# An antibody Fv against acyl carrier protein

The Fv covers a mostly helical face of acyl carrier protein, where a strip of exposed leucine and valine side chains lies among aspartates and glutamates. One helix runs through the middle of the site, with neighbouring helices and loops forming its edges.

Target sequence: MAATQEEIVEGLAEIVNEIAGIPTEDVQLDKSFTDDLDVDSLSMVEVVVAAEERFDVKIPDEDVKNLKTVGDAADYILKHQA

Starting Fv: VH: QVQLVQSGAEVKKPGSSVKVSCKASGYTSSRVAFSWVRQAPGQGLEWIGGILLIFETANYNAKFQGRVTITVDKSTTTAYMELSSLRSEDTAVYFCARYDFTKPLHGMDVWGQGTTVTVSS VL: DIQMTQSPSSLSASVGDRVTITCKASQSNSYHLAWYQQKPGKAPKFLIYAASNRASGVPDRFSGSGSGTDFTLTISSLQPEDFATYFCQQRSKSSYTFGQGTKLEIK

In silico complex, binder last:
């Protein structure tokens, strides 16, 4: 069953908290991973890998740099869900 | 399965530079980082910096910023660390280590054998 | 700067003893707390990740615990091959910091 945007954002918030220690309530659609949430480039790769596993999607390395905000990641996941 | 093989020992004079290599053998995902960690005689471990293979983006310990350059050659899967303006206190064993991001929350799970750098006049 | 403070700096124990080594971090982040074992003249060996998970091939007698800023490594029944120096490590953003090490000597 495909996840809703809300479920995806909740899952991303759990992942970001787990990897980078960011409070889940701070992880919102308009927030930039690096600029707003202070997720460094190394942690960003960990977030991508965790998101791929959590949501059963593949995110090619070339697309990873385009995931600047939580919304970008959520949109990608929504679009590519099996 | 993955092994990190480092270049041999170096003896250097103060003010010179050293470049240490670390070649990964076996399959290595693009989603890894190579870190450099040094250990002076009788001392603990000190992280120097690392490089993310996928984007070739380097990050450095502020203590070394301006004296260290970390690079990688993707075609040979070899990381390099160059430390310039050497001083006697840079005498240490320099290790490379791998962080594999495909295993979330893991640490530096594969280490090279270490390269001894001696800085003496 | 991030600091990792280990206690004790050294200790002696007998084979079969239960040994506890502590690590205090200046910044809370249990997701990136790791432990390493290093024998003289060797590279460090990966032991524990994410504060409490054993790395592949690490014997059951090694366990990690703790959260926030206070962490422990426990060896439940010390073996002769456990003579080594133990380091904790925390990651903050793109930087890594090791504790100063705890030297474990077998009586």

The structures are predicted, and every shift in binding is a computational judgement of those structures, with nothing measured. Binder residues are marked VH or VL and numbered sequentially along each chain, not by an antibody scheme; unmarked residues belong to the target.

In the starting model, the second and third VH loops lie over L42 and V45 on the central helix, and the first reaches toward E52 and D61. VL meets the start of that helix, from D40 to E46, and a neighbouring stretch around I19.

## The acidic edge and the central helix

Introducing VH R31→E is predicted to lower binding to the target. The arginine, in CDR-H1, forms salt bridges with E52 and D61 and a hydrogen bond to the backbone of I59. Glutamate rests against V49 but makes none of these, and it puts a negative charge near E52. VH S30 also loses its hydrogen bond to D61. Reversing a charge beside these acids is the likely cost, and the starting design stays.

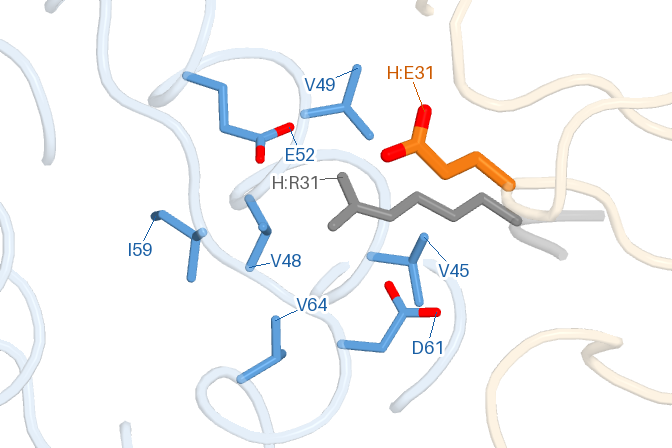
VH R31→E, with the old side chain in gray, the new one in orange, and target residues including E52, I59 and D61 in blue. Each close-up shows one of several predicted models, with close polar atoms joined by dashes; the text follows the consensus of the predictions, so the two can differ.

The mutant combining VH T102→Y and VL K93→G is expected to bind more avidly than the starting design. In CDR-H3, threonine only grazes V49, whereas the tyrosine ring lies against it. In CDR-L3, glycine gives up the lysine's salt bridge to D38, and elsewhere VL H32 loses its packing against I19. Better cover of the hydrophobic V49 plausibly outweighs these losses, though this mutant alone cannot separate the changes. Both are carried forward.

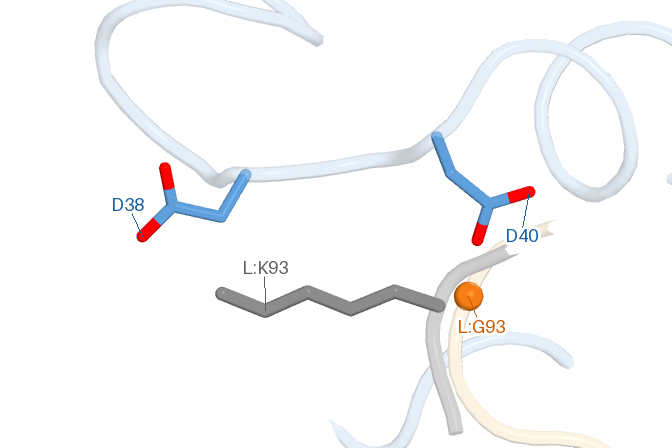
VL K93→G beside target residues D38 and D40.

## Along the helix, from D40 to E46

With VL S94→H, the modelled complex seems more loosely bound than the best design so far. This CDR-L3 serine hydrogen-bonds to D40 and S41, where a target loop turns into the central helix. Histidine makes neither bond and only brushes those residues and L42. Its ring apparently finds no packing to replace the polar contacts, so serine stays.

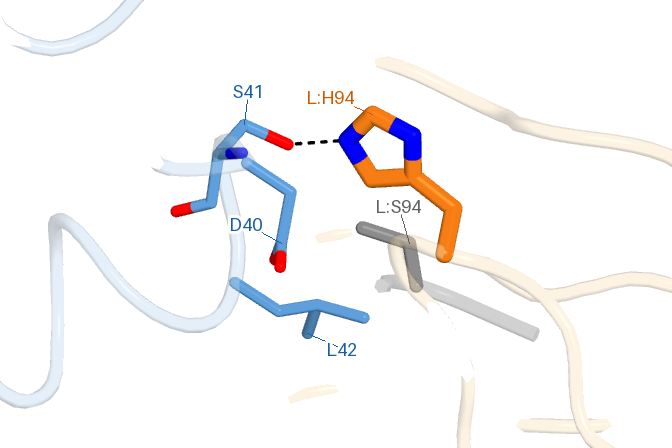
VL S94→H with target residues D40, S41 and L42.

Introducing VH Y99→E is predicted to leave binding about where it is. The CDR-H3 tyrosine leans on E46 and hydrogen-bonds to it, while glutamate has no lasting contact with the target. A new hydrogen bond from VL H32 to E46 may compensate, or the tyrosine's contacts may simply be worth little. The change is not kept.

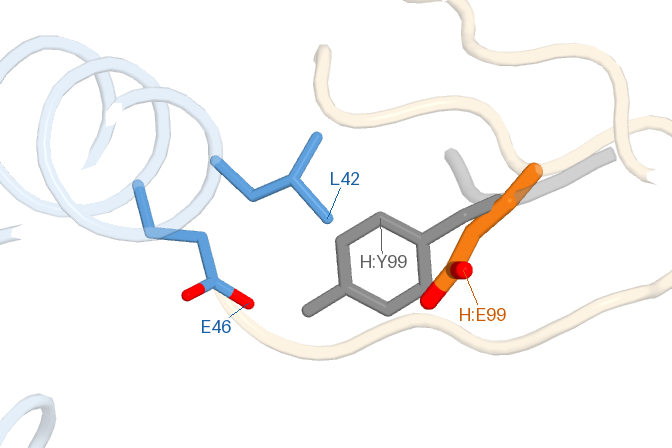
VH Y99→E with target residues L42 and E46.

The VH A33→L mutant should, by the model, bind more avidly than the best design so far. Alanine at this CDR-H1 position makes no stable contact, but leucine reaches L42. The longer aliphatic side chain probably fills space beside an exposed hydrophobic residue, burying more of it without adding any polar group that needs a partner. The leucine is carried forward.

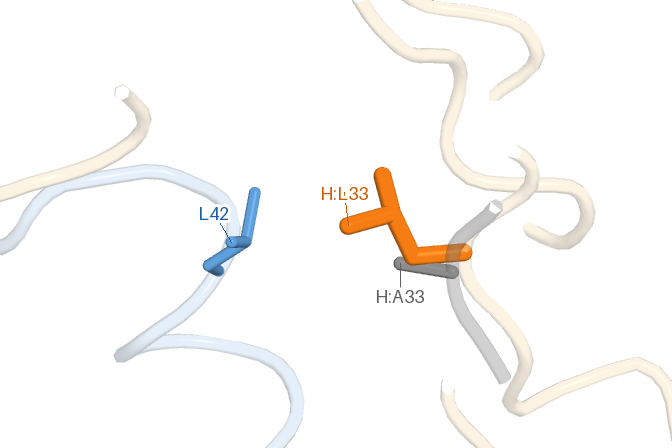
VH A33→L and target residue L42.

## The carboxylates at D61, E46 and D38

With VH S30→R and VH Y99→W, the predicted complex seems more loosely bound. At VH 30, a hydrogen bond to D61 becomes a salt bridge with some packing, but the arginine also comes close to the positive K65. At VH 99, tryptophan lies against E46 without the tyrosine's hydrogen bond. The bonds from VL R91 to S43 and from VL S94 to S41 disappear too. Repulsion and lost hydrogen bonds could both contribute, and neither change is kept.

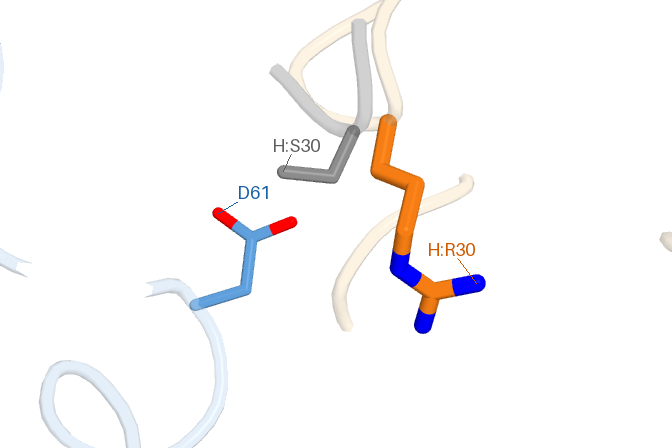
VH S30→R and target residue D61.

Introducing VL G93→K, which restores the starting residue, is expected to leave binding intact. Glycine scarcely meets D40 and L42. Lysine regains the salt bridge to D38, bonds to its backbone and lies along D40, while VH Y99 and VH H106 add contacts with E46. These bring no clear gain, perhaps because an exposed salt bridge barely repays the water it displaces. Glycine stays, and the indifference here suggests that VH T102→Y supplied the earlier paired improvement.

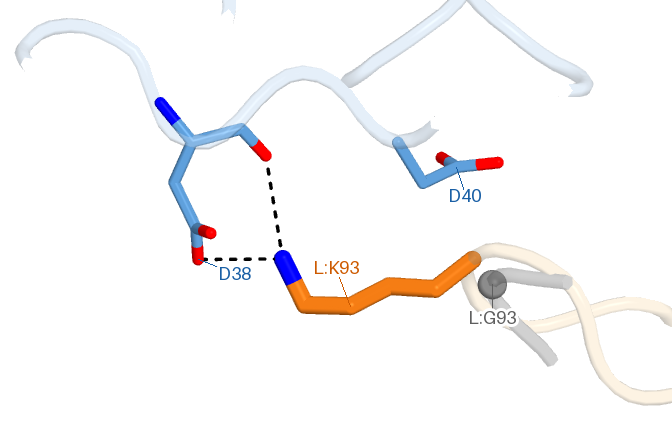
VL G93→K beside target residues D38 and D40.

## CDR-L3 at the start of the helix

The VL R91→N mutant is predicted to bind less avidly than the best design so far. Arginine runs along L42, hydrogen-bonds to S43 and ends in a salt bridge with E46. Asparagine, short and neutral, hardly reaches E46. The surroundings rearrange, with VH N59 gaining contact with L42 as VH F101 loses it, and VH P104 replacing VH Y102 against V49. Even a new backbone bond from VH L105 to E46 apparently fails to compensate, and arginine stays.

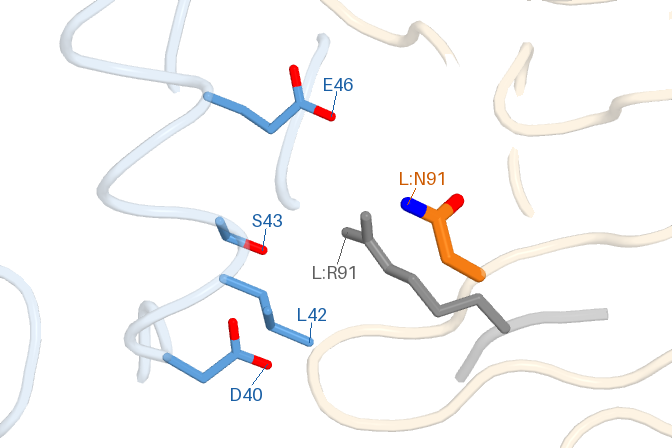
VL R91→N among target residues D40, L42, S43 and E46.

With VH S30→N and VL S94→L, the computed complex seems about as tightly bound as before. Asparagine preserves the hydrogen bond to D61. Leucine exchanges the serine's bonds to D40 and S41 for packing against D40 and L42, while VL Y96 comes off L42. This may be an even trade of polar for nonpolar contact, although the two changes could also offset each other. Neither is carried forward.

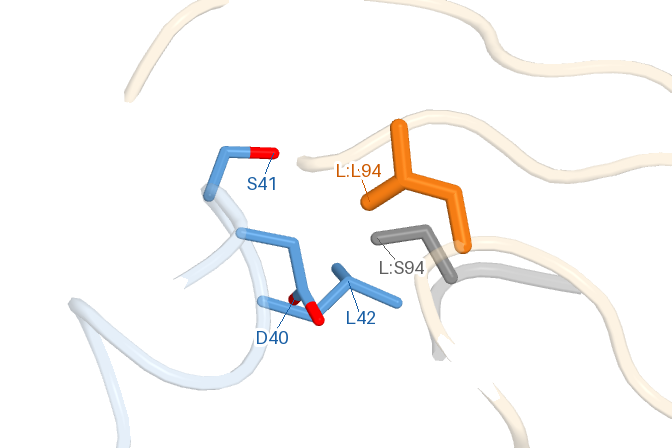
VL S94→L with target residues D40, S41 and L42.

Introducing VL S94→R lowers the predicted binding. Arginine also replaces the serine's hydrogen bonds with packing against D40 and L42, and it forms no salt bridge despite the nearby aspartate. Across the interface, VH I54 loses V64, and VH F55 loses both V45 and V64. The long side chain may shift how the whole Fv sits, at the expense of CDR-H2. Serine is retained.

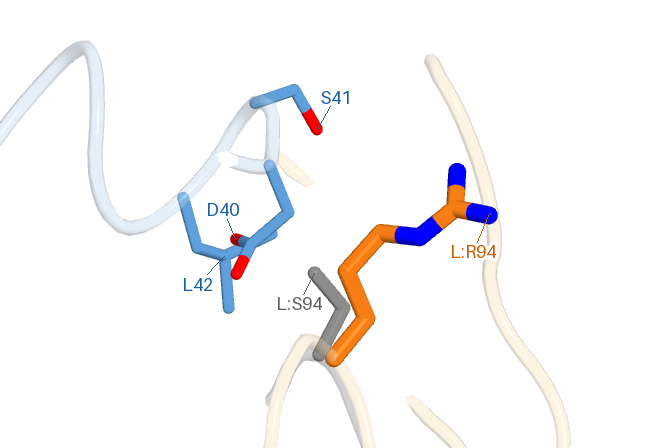
VL S94→R with target residues D40, S41 and L42.

The VL R91→T mutant is expected to hold the target less avidly than the best design so far. Threonine loses the arginine's contacts with L42 and S43 and only skims E46. VH N59 again takes over from VH F101 at L42, and VL S94 loses its bonds to D40 and S41. As with asparagine, a short neutral residue seems to lack the reach and charge this position needs, so arginine remains.

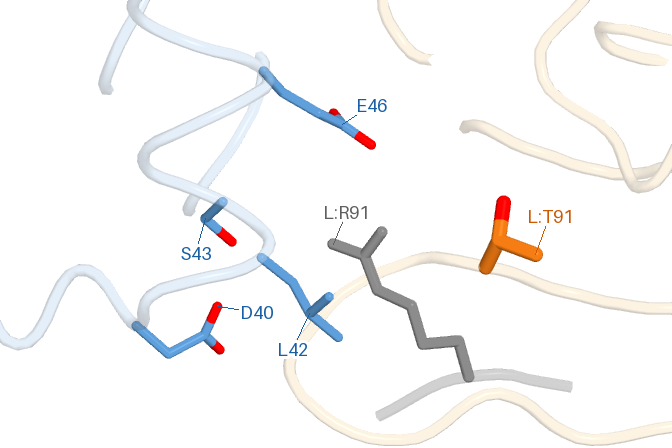
VL R91→T among target residues D40, L42, S43 and E46.

## The hydrophobic strip at L42 and V45

With VH F101→L, the modelled complex seems more tightly bound. Leucine in CDR-H3 touches L42, V45 and E46 just as phenylalanine does, so its own contacts do not explain the gain. The smaller side chain may let its neighbours settle: VH Y99 now lies against L42 and E46, and VH F55 reaches S41. In exchange, VH L52 leaves V45 and VL S94 loses its bond to S41. This becomes the best design so far.

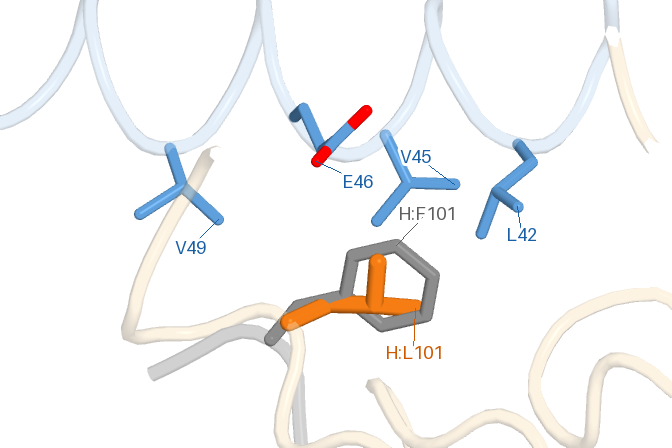
VH F101→L with target residues L42, V45, E46 and V49.

Introducing VH L33→G is predicted to lower binding sharply. With no side chain, the position loses L42, and VH Y99 loses both its packing and its hydrogen bond at E46. Glycine probably leaves a gap and may make the loop more flexible. Leucine has now outranked both alanine and glycine, which argues for hydrophobic bulk here, and it stays.

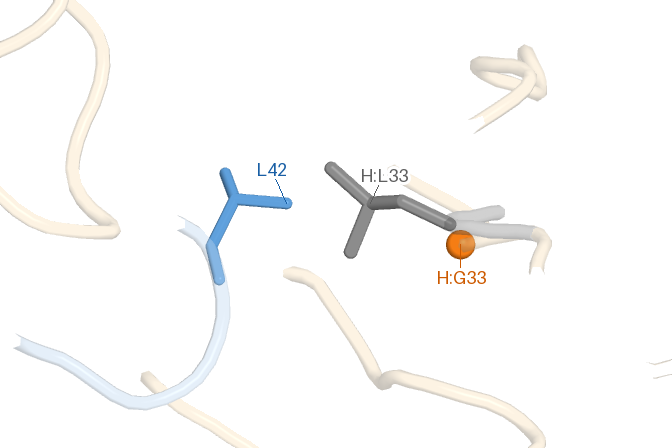
VH L33→G and target residue L42.

## Both flanks of the central helix

The mutant with VH R31→Y and VL R91→M should, by the model, bind far less avidly than the best design so far. Tyrosine lies on V45 and V49 but forfeits the salt bridges to E52 and D61 and the bond to the I59 backbone. Methionine keeps none of the arginine's hold on L42, S43 and E46. VH L33 also comes off L42, and VH K74 approaches the like-charged K65. The cost cannot be divided between the changes, but it fits the earlier losses on replacing either arginine. Both arginines stay.

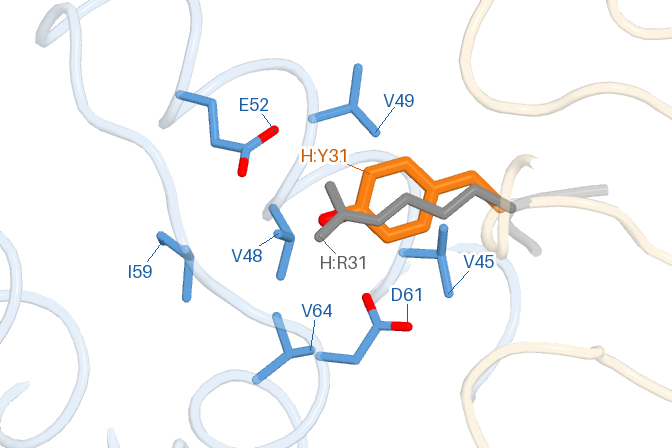
VH R31→Y with target residues including V45, V49, E52 and D61.

With VH I54→K and VL S94→L, the predicted complex seems much more loosely bound. The CDR-H2 isoleucine contacts D61 and V64; lysine keeps only D61 and forms no salt bridge. Next door, VH F55 loses S41, V45 and V64. The VL leucine swaps a hydrogen bond to D40 for contact with L42. Because that leucine was tolerated in an earlier pairing, suspicion falls on the lysine disturbing a hydrophobic patch, though no mutant tests it alone. Neither change is kept.

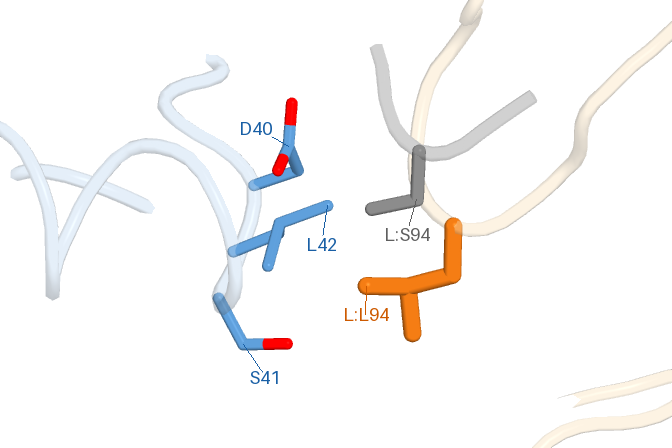
VL S94→L beside target residues D40, S41 and L42.

## The whole interface

The best design overall carries VH A33→L, VH F101→L, VH T102→Y and VL K93→G. It is predicted to bind far better than the start, and its interface is modelled with confidence.

Final Fv: VH: QVQLVQSGAEVKKPGSSVKVSCKASGYTSSRVLFSWVRQAPGQGLEWIGGILLIFETANYNAKFQGRVTITVDKSTTTAYMELSSLRSEDTAVYFCARYDLYKPLHGMDVWGQGTTVTVSS VL: DIQMTQSPSSLSASVGDRVTITCKASQSNSYHLAWYQQKPGKAPKFLIYAASNRASGVPDRFSGSGSGTDFTLTISSLQPEDFATYFCQQRSGSSYTFGQGTKLEIK

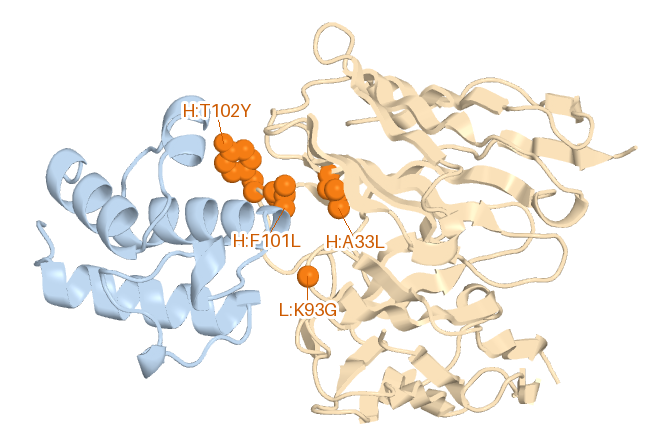
The final complex, with the target in pale blue, the binder in pale orange, and side chains that differ from the start as orange spheres.

The predictions favor a binder that covers the central helix with well-fitted hydrophobic side chains: leucine at VH 33 against L42, leucine in preference to phenylalanine at VH 101 over L42 and V45, and probably tyrosine at VH 102 on V49. VH I54 and VH F55 extend that cover to V64. On either side they favor arginine, with VH R31 bridging E52 and D61 and VL R91 spanning L42, S43 and E46.

There is more latitude at VL 93, where glycine and lysine fare alike, and at VH 99, which tolerates glutamate. Serine suits VL 94, where histidine and arginine both weaken predicted binding. The things to avoid are an acid at VH 31, a short neutral residue at VL 91, a very small one at VH 33 and, less certainly, a charge at VH 54. Although the target is acidic, no mutant that adds a positive charge improves predicted binding, so charge appears to help only where it is well placed.